Researcher: A loop threonine of the target lies against both helices of this minibinder. The target is a DUF2695 domain-containing protein from Nocardioides, possibly just one domain of it.

Target sequence: MSETSVALEAERYLQAVVEAEPQEGECLVCFVTRMVEEHGCDTTYLWARRFRDLRSPTATGLEKRYWERLITCDCLIGHAHRLVQELMVRDVHTDELEPPLHQPSCAGVRRTSTQACANWERVRRA

Starting binder: NNEYYKKYMEAIQLIMIGKELIKFLKKIIKAYKAGGDKKKIAKRLKFLIKGIEKFIELIEEFLQ

Backbone model:
Amino acid sequence: MSETSVALEAERYLQAVVEAEPQEGECLVCFVTRMVEEHGCDTTYLWARRFRDLRSPTATGLEKRYWERLITCDCLIGHAHRLVQELMVRDVHTDELEPPLHQPSCAGVRRTSTQACANWERVRRA
Amino acid sequence: NNEYYKKYMEAIQLIMIGKELIKFLKKIIKAYKAGGDKKKIAKRLKFLIKGIEKFIELIEEFLQ
Repeated sequence: MSETSVALEAERYLQAVVEAEPQEGECLVCFVTRMVEEHGCDTTYLWARRFRDLRSPTATGLEKRYWERLITCDCLIGHAHRLVQELMVRDVHTDELEPPLHQPSCAGVRRTSTQACANWERVRRA
Repeated sequence: NNEYYKKYMEAIQLIMIGKELIKFLKKIIKAYKAGGDKKKIAKRLKFLIKGIEKFIELIEEFLQ
């Protein structure tokens, strides 16, 4: 009984560690959004840096490019994008398109890409 | 001019950060009321506190 409980806890820990890294083919925006949803944002680029370090280590200008757009942390990376209209759901009461309850699976990107997958479009700036 | 526009956009970004911090706090409270894992809740709260401290630094810098 105690061995079964220990094995279950170890399995849950291992799953949590695997989920805290970018999944195969997962884009930067999907990863950062998923991490912010699960863990929050510490108002730095913590999750974006983790993505960069693991998937595209030569993209050393990533944070600078975001900073120059006034996207200064992980949660703002998420807000700089929105799901394409095809992935939105229609609210039957308001007849307005809204994001789905759960984030769609990533559409996939090349391993070293720092671009958003096809699920996302940039939010237009004024 | 360009300087005023940048200051306005910085204010908007700070508001968005603040809203995200509040949203995550509400998630932590919801998990606590639902009887969630107290160690996980404490870890998330500690992470949120770091984010709030950094946010306050950003606000102070903005107000200079």

Modeller: That residue is the target's Thr43. None of these binders has been made or assayed, so every structure and binding effect is a prediction.

Researcher: What do F47H and F55M do together in the second helix?

Modeller: The design is predicted to bind much more weakly. The binder's Phe47 rests against target residues His39 through Asp42 and Leu46, while its Phe55 only grazes Thr43. The variant cannot be placed reliably. Losing the nonpolar ring at 47 may matter, but the two substitutions cannot be separated.

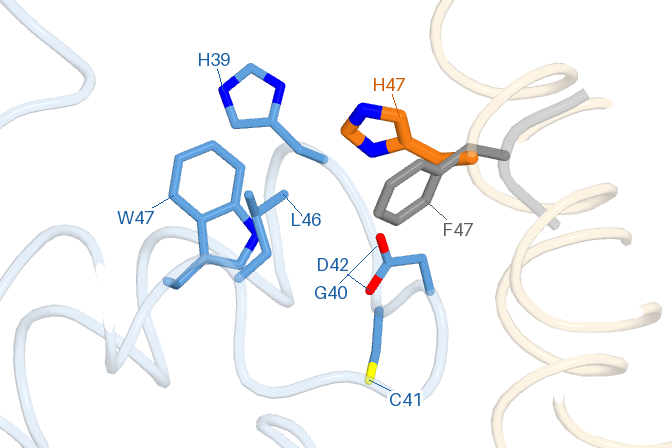
F47H beside target His39 through Asp42, Leu46 and Trp47, with the old side chain gray, the new one orange and the target blue. The close-ups each come from a single predicted structure, whose polar contacts are dashed; the discussion ignores those that don't recur across predictions.

Researcher: And F47Y alone?

Modeller: Predicted binding is weaker, and the pose is uncertain. Tyrosine keeps the ring but adds a hydroxyl, which may be hard to accommodate against the target loop and Leu46.

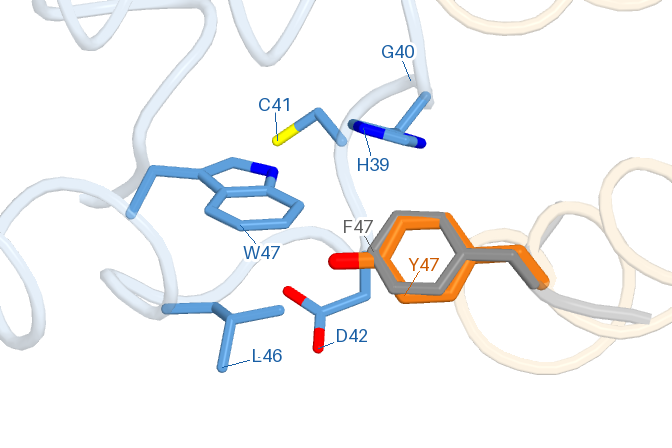
F47Y laid onto the parent's pose, near target His39 through Asp42, Leu46 and Trp47.

Researcher: What about K54A, further along that helix?

Modeller: It is predicted to impair binding. The binder's Lys54 lies against target Thr43, and alanine probably offers too little to replace that contact, though no dependable pose emerges.

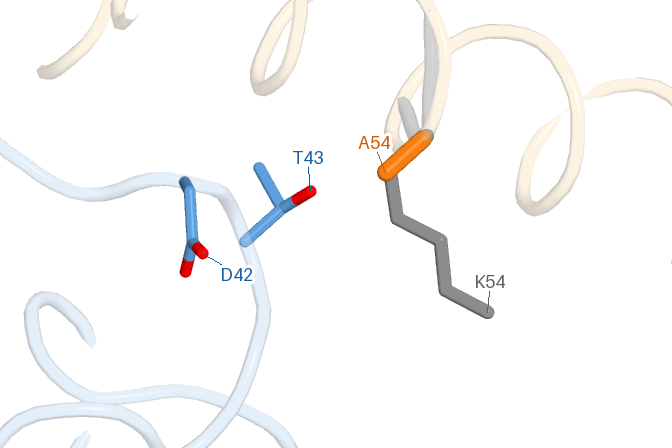
K54A laid onto the parent's pose, near target Asp42 and Thr43.

Researcher: How does K27E, in the first helix, fare?

Modeller: The modelled interaction gets much weaker. The binder's Lys27 forms a salt bridge with target Glu37 and a hydrogen bond to its backbone. Glutamate can supply neither and would face a like charge, a plausible cause even though the variant's placement is unresolved.

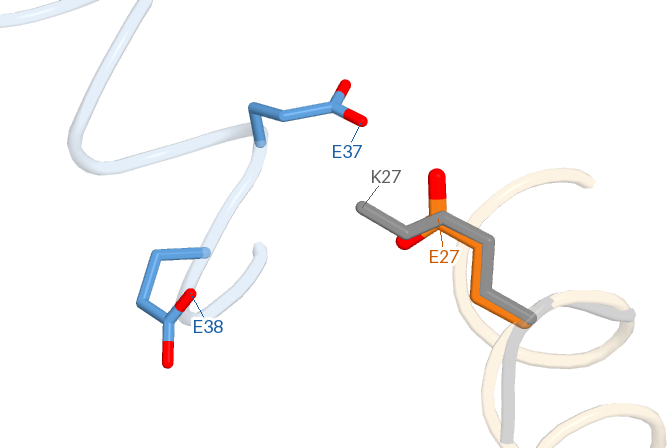
K27E laid onto the parent's pose, near target Glu37 and Glu38.

Researcher: What happens with R44N?

Modeller: This design is predicted to bind more weakly. The binder's Arg44, in the second helix, engages both the charge and the backbone of target Glu38. Asparagine is neutral and presumably too short to do the same, but its position is uncertain.

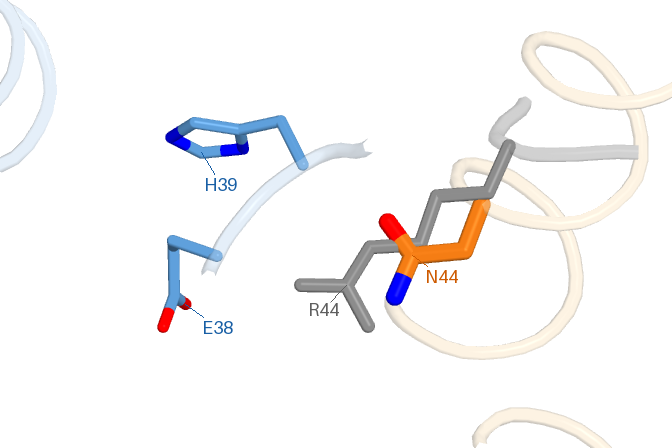
R44N with target Glu38 and His39.

Researcher: And F24T, back in the first helix?

Modeller: Predicted binding is weaker. The binder's Phe24 covers target His39 and Gly40, whereas threonine just brushes them and Cys41. The binder's Phe47 gains contact with target Leu14, but its Lys40 and Arg44 lose their salt bridges to Glu38. The ring may help seat the neighboring charges.

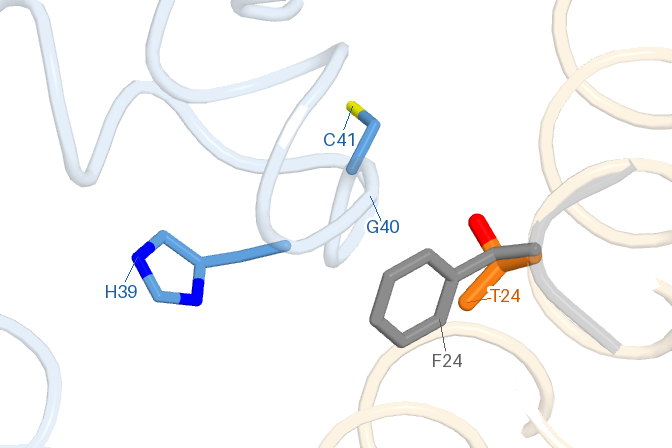
F24T near target His39, Gly40 and Cys41, with the old binder laid onto the new pose.

Researcher: E20Q keeps the side chain's shape. What is the result?

Modeller: The modelled interaction gets much weaker. The binder's Glu20, in the first helix, contacts target Cys75 and His79 and hydrogen-bonds to the histidine. A carboxylate may be a better partner for that ring than a neutral amide, although the variant has no trustworthy pose to confirm this.

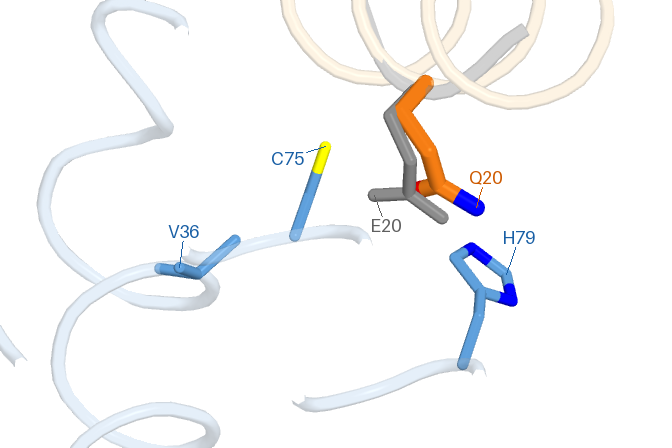
E20Q laid onto the parent's pose, near target Val36, Cys75 and His79.

Researcher: What does K54N do?

Modeller: It is predicted to bind much more tightly. Where lysine leaned on target Thr43, the binder's Asn54 fits against both Thr43 and Thr44 and hydrogen-bonds to the backbone of Asp42. A short amide seems well matched to this polar loop. This design becomes the parent sequence.

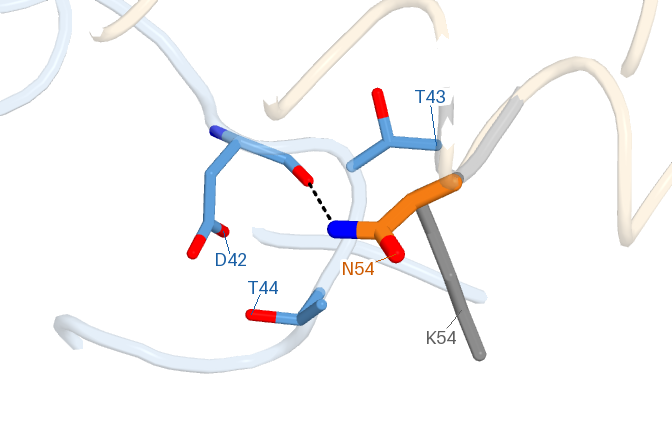
K54N near target Asp42, Thr43 and Thr44, with the old binder laid onto the new pose.

Researcher: On that background, what about F24L?

Modeller: Predicted binding is much weaker. Leucine keeps the contact with target Gly40 but loses His39, and the binder's Arg44 again loses its salt bridge to Glu38. Being hydrophobic is apparently not enough here; the broad ring seems to count.

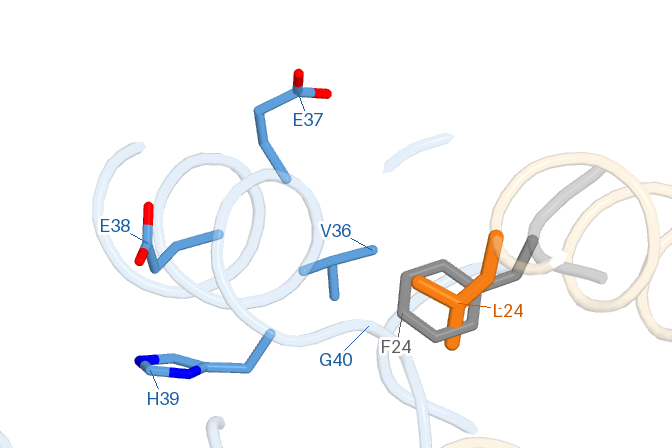
F24L with target Val36 through Gly40.

Researcher: And K27S?

Modeller: It is predicted to impair binding greatly. Serine makes no lasting target contact, so the bonds to Glu37 disappear. The binder's Leu21 now meets target Thr43, but its Asn54 loses that contact and its Arg44 loses the Glu38 salt bridge. Since serine is neutral, repulsion is not needed to explain a loss here: removing the long, positive side chain appears sufficient.

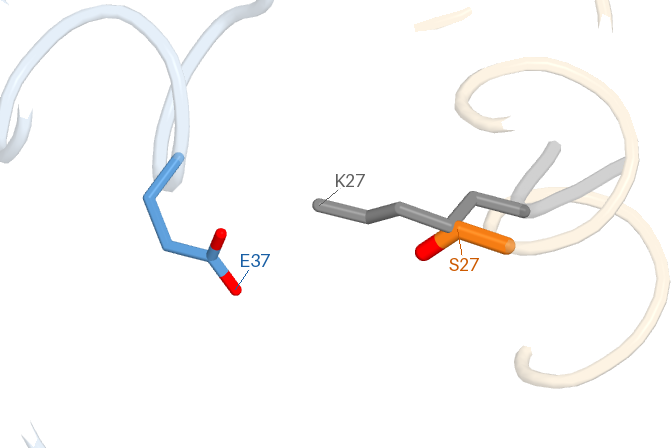
K27S with target Glu37.

Researcher: How does G51S, in the second helix, turn out?

Modeller: The modelled interaction gets much weaker. The binder's Gly51 hydrogen-bonds through its backbone to target Thr43. Even a small side chain might obstruct so close an approach, though without a reliable pose that remains an inference.

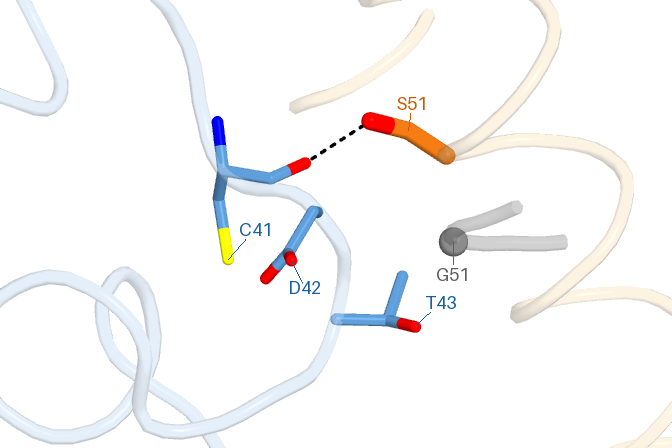
G51S with target Cys41, Asp42 and Thr43.

Researcher: What about K6R with M16I, both in the first helix?

Modeller: The pair is predicted to improve binding, and both join the parent sequence. The binder's Arg6 grazes target Leu70 as lysine did, and its Ile16 rests on Leu76 and His79 as methionine did. These contacts do not explain the gain, and neither substitution can be credited alone.

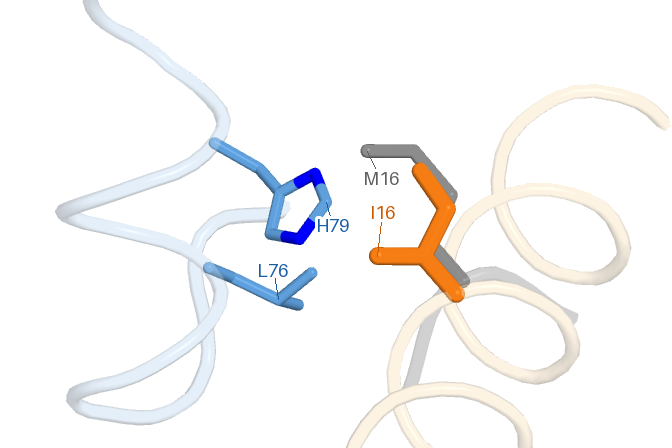
M16I with target Leu76 and His79.

Researcher: And E10Y with I17V, along the same helix?

Modeller: Predicted binding is about the same, so the parent sequence stays. The binder's Glu10 lay against target Leu70, while tyrosine only skims Leu70 and Thr72. Its Val17 contacts Cys75 and Leu76, without isoleucine's reach to Thr43 and Cys73. The binder's Gln13 and Leu58 gain contacts with target Leu70 and Thr43 respectively, while its Arg6 nears the like-charged target Arg125. Gains and losses may cancel.

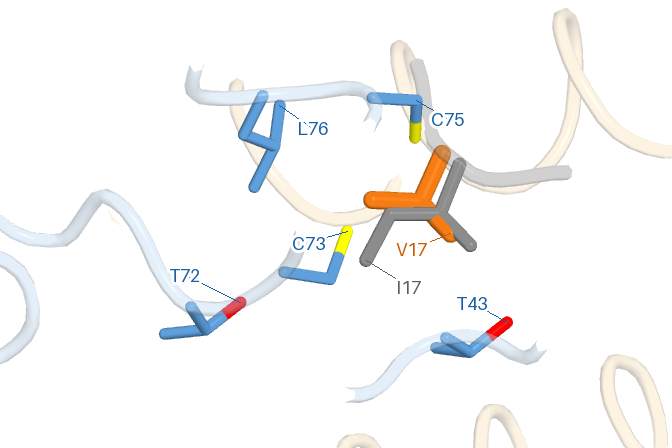
I17V with target Thr43, Thr72, Cys73, Cys75 and Leu76.

Researcher: What do K27Y and F55H do together?

Modeller: The design is predicted to bind much more weakly. The binder's Tyr27 hardly reaches target Glu37, and its His55 is as marginal against Thr43 as phenylalanine was. Its Lys23 picks up a salt bridge to Glu37, but its Arg44 loses the one to Glu38. This fits the other Lys27 substitutions, although F55H may contribute.

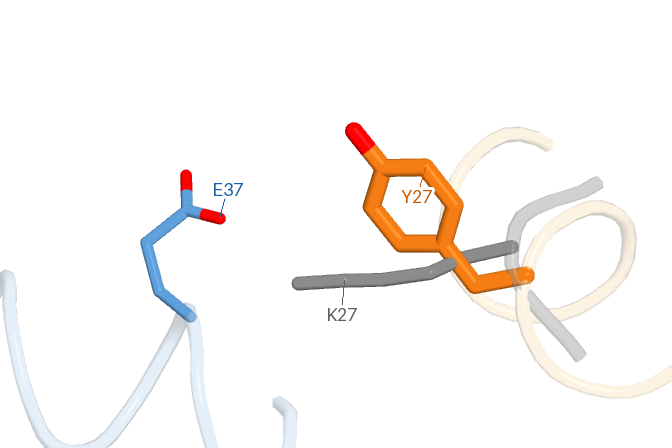
K27Y with target Glu37.

Researcher: What about L58F, late in the second helix?

Modeller: Predicted binding is weaker. The binder's Leu58 only brushes target Thr43, Trp67 and Thr72, and phenylalanine presses against all of them. The contacts do not account for the loss, but they show that more contact need not be better.

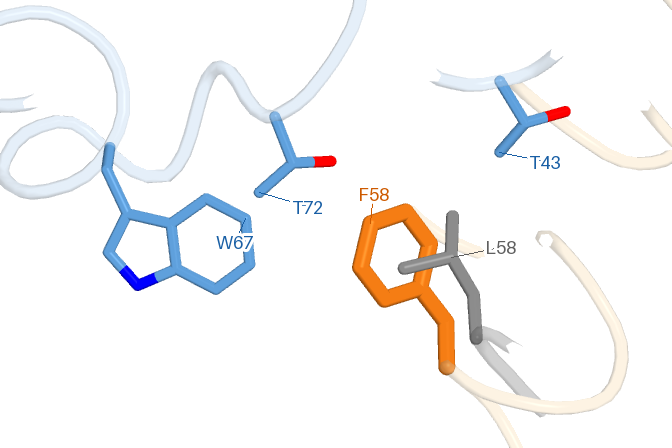
L58F with target Thr43, Trp67 and Thr72.

Researcher: And F24L combined with L58N?

Modeller: The modelled interaction gets much weaker, with no settled pose. In the parent sequence, Phe24 covers target Glu38, His39 and Gly40, while Leu58 is peripheral. F24L was already costly alone, so it could explain this result; the effect of L58N is unknown.

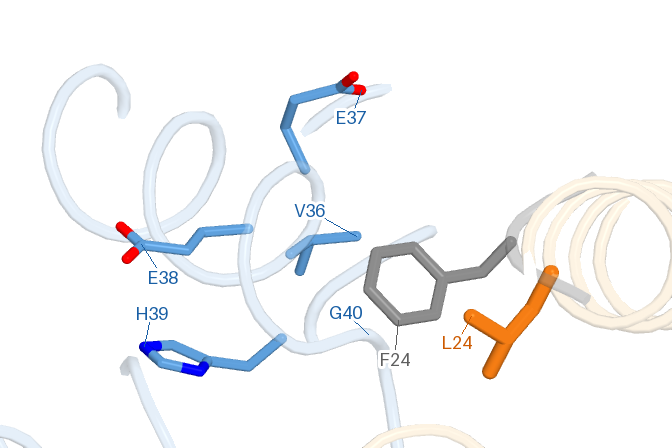
F24L with target Val36 through Gly40.

Researcher: What does K43A, in the binder's second helix, do?

Modeller: It is predicted to bind more tightly and is carried into the parent sequence. Alanine contacts target Tyr13 just as lysine did. The binder's Lys40 now also meets Tyr13, and its Lys46 forms a salt bridge with target Glu11. The smaller side chain may let these neighbors settle against the target helix.

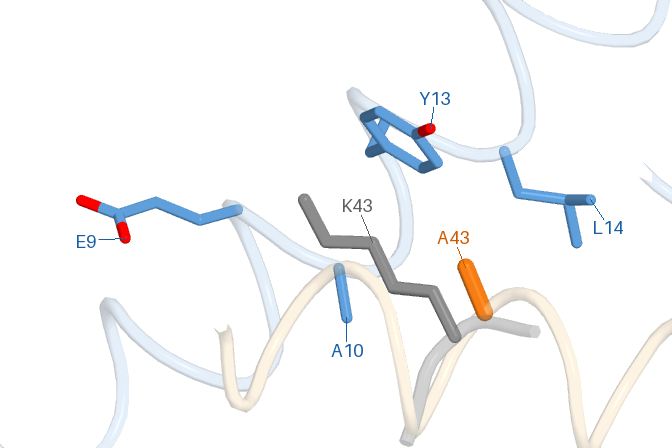
K43A with target Glu9, Ala10, Tyr13 and Leu14.

Researcher: How about Y5E, near the binder's N-terminus?

Modeller: Predicted binding is essentially unchanged, and the parent sequence keeps tyrosine. The binder's Tyr5 hydrogen-bonds to the backbone of target Ala126, whereas glutamate finds no steady partner; its Leu58 meanwhile gains contact with target Trp67. The bond to the target's chain end seems dispensable.

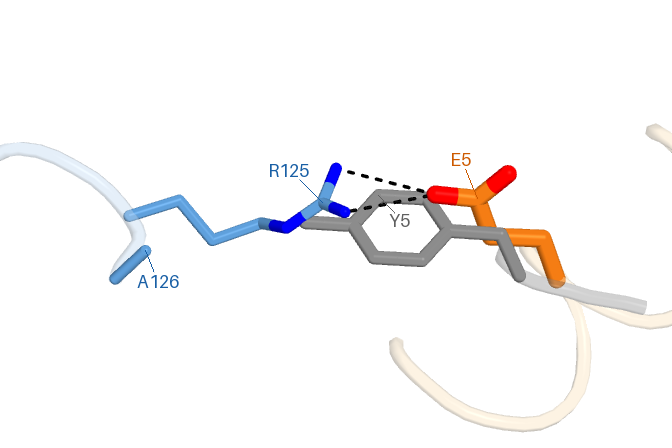
Y5E with target Arg125 and Ala126.

Researcher: And N54L?

Modeller: It is predicted to impair binding. Leucine cannot make asparagine's side-chain hydrogen bond to the Asp42 backbone, and it only grazes target Asp42, Thr43 and Thr44. The binder's Lys50 gains a salt bridge with Asp42, but its Ile17 loses contact with Thr43 and Cys75. Together with the alanine and lysine results, this suggests a preference for a compact polar group.

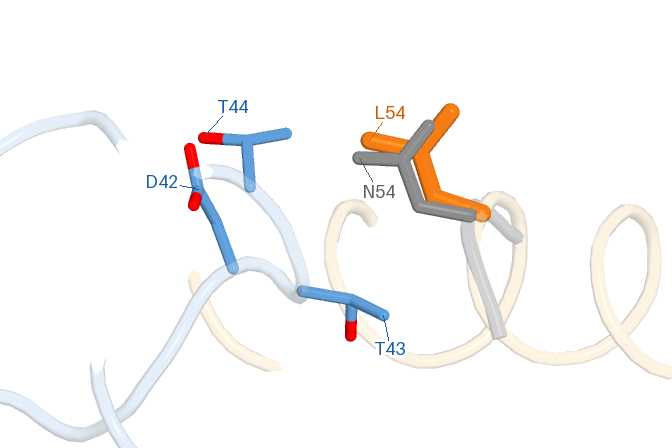
N54L with target Asp42, Thr43 and Thr44.

Researcher: Which design is best overall?

Modeller: The one carrying K6R, M16I, K43A and K54N. It is predicted to bind much more tightly than the starting binder, and its interface is modelled with confidence.

Final binder: NNEYYRKYMEAIQLIIIGKELIKFLKKIIKAYKAGGDKKKIAARLKFLIKGIENFIELIEEFLQ

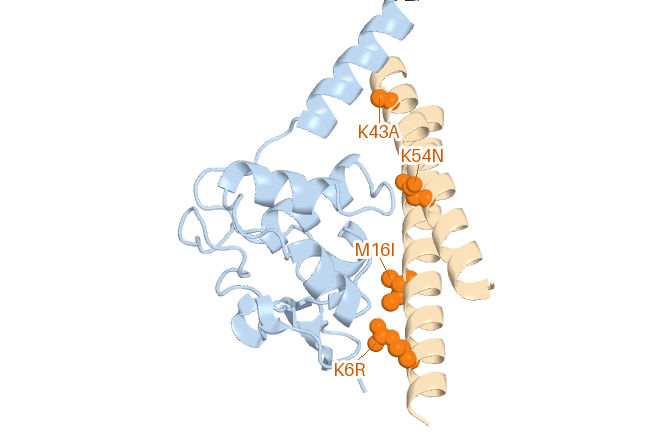
The final complex, with the target pale blue, the binder pale orange and side chains that differ from the start as orange spheres.

Researcher: So what does this target want from a binder?

Modeller: The predictions favor a close fit around the target stretch from Glu37 to Thr44. On the binder, that means phenylalanines at 24 and 47 against His39 and Gly40, glycine at 51 beside Thr43, and asparagine at 54 bonding to the Asp42 backbone. Long, positive side chains, the binder's Lys27 and Arg44, suit target Glu37 and Glu38, and its Glu20 suits target His79.

Around that core, they favor a small residue at binder position 43, facing target Tyr13. The binder's Ile16 and Ile17 cover target Leu76, although Ile16 is supported only together with Arg6. Binder position 5 looks tolerant, as do 10 and 17 when changed as a pair.

The predictions argue against removing the binder's charges at 20, 27 or 44, shrinking Phe24, making the ring at 47 more polar, adding a side chain at 51, putting alanine or leucine at 54, or enlarging Leu58 to phenylalanine.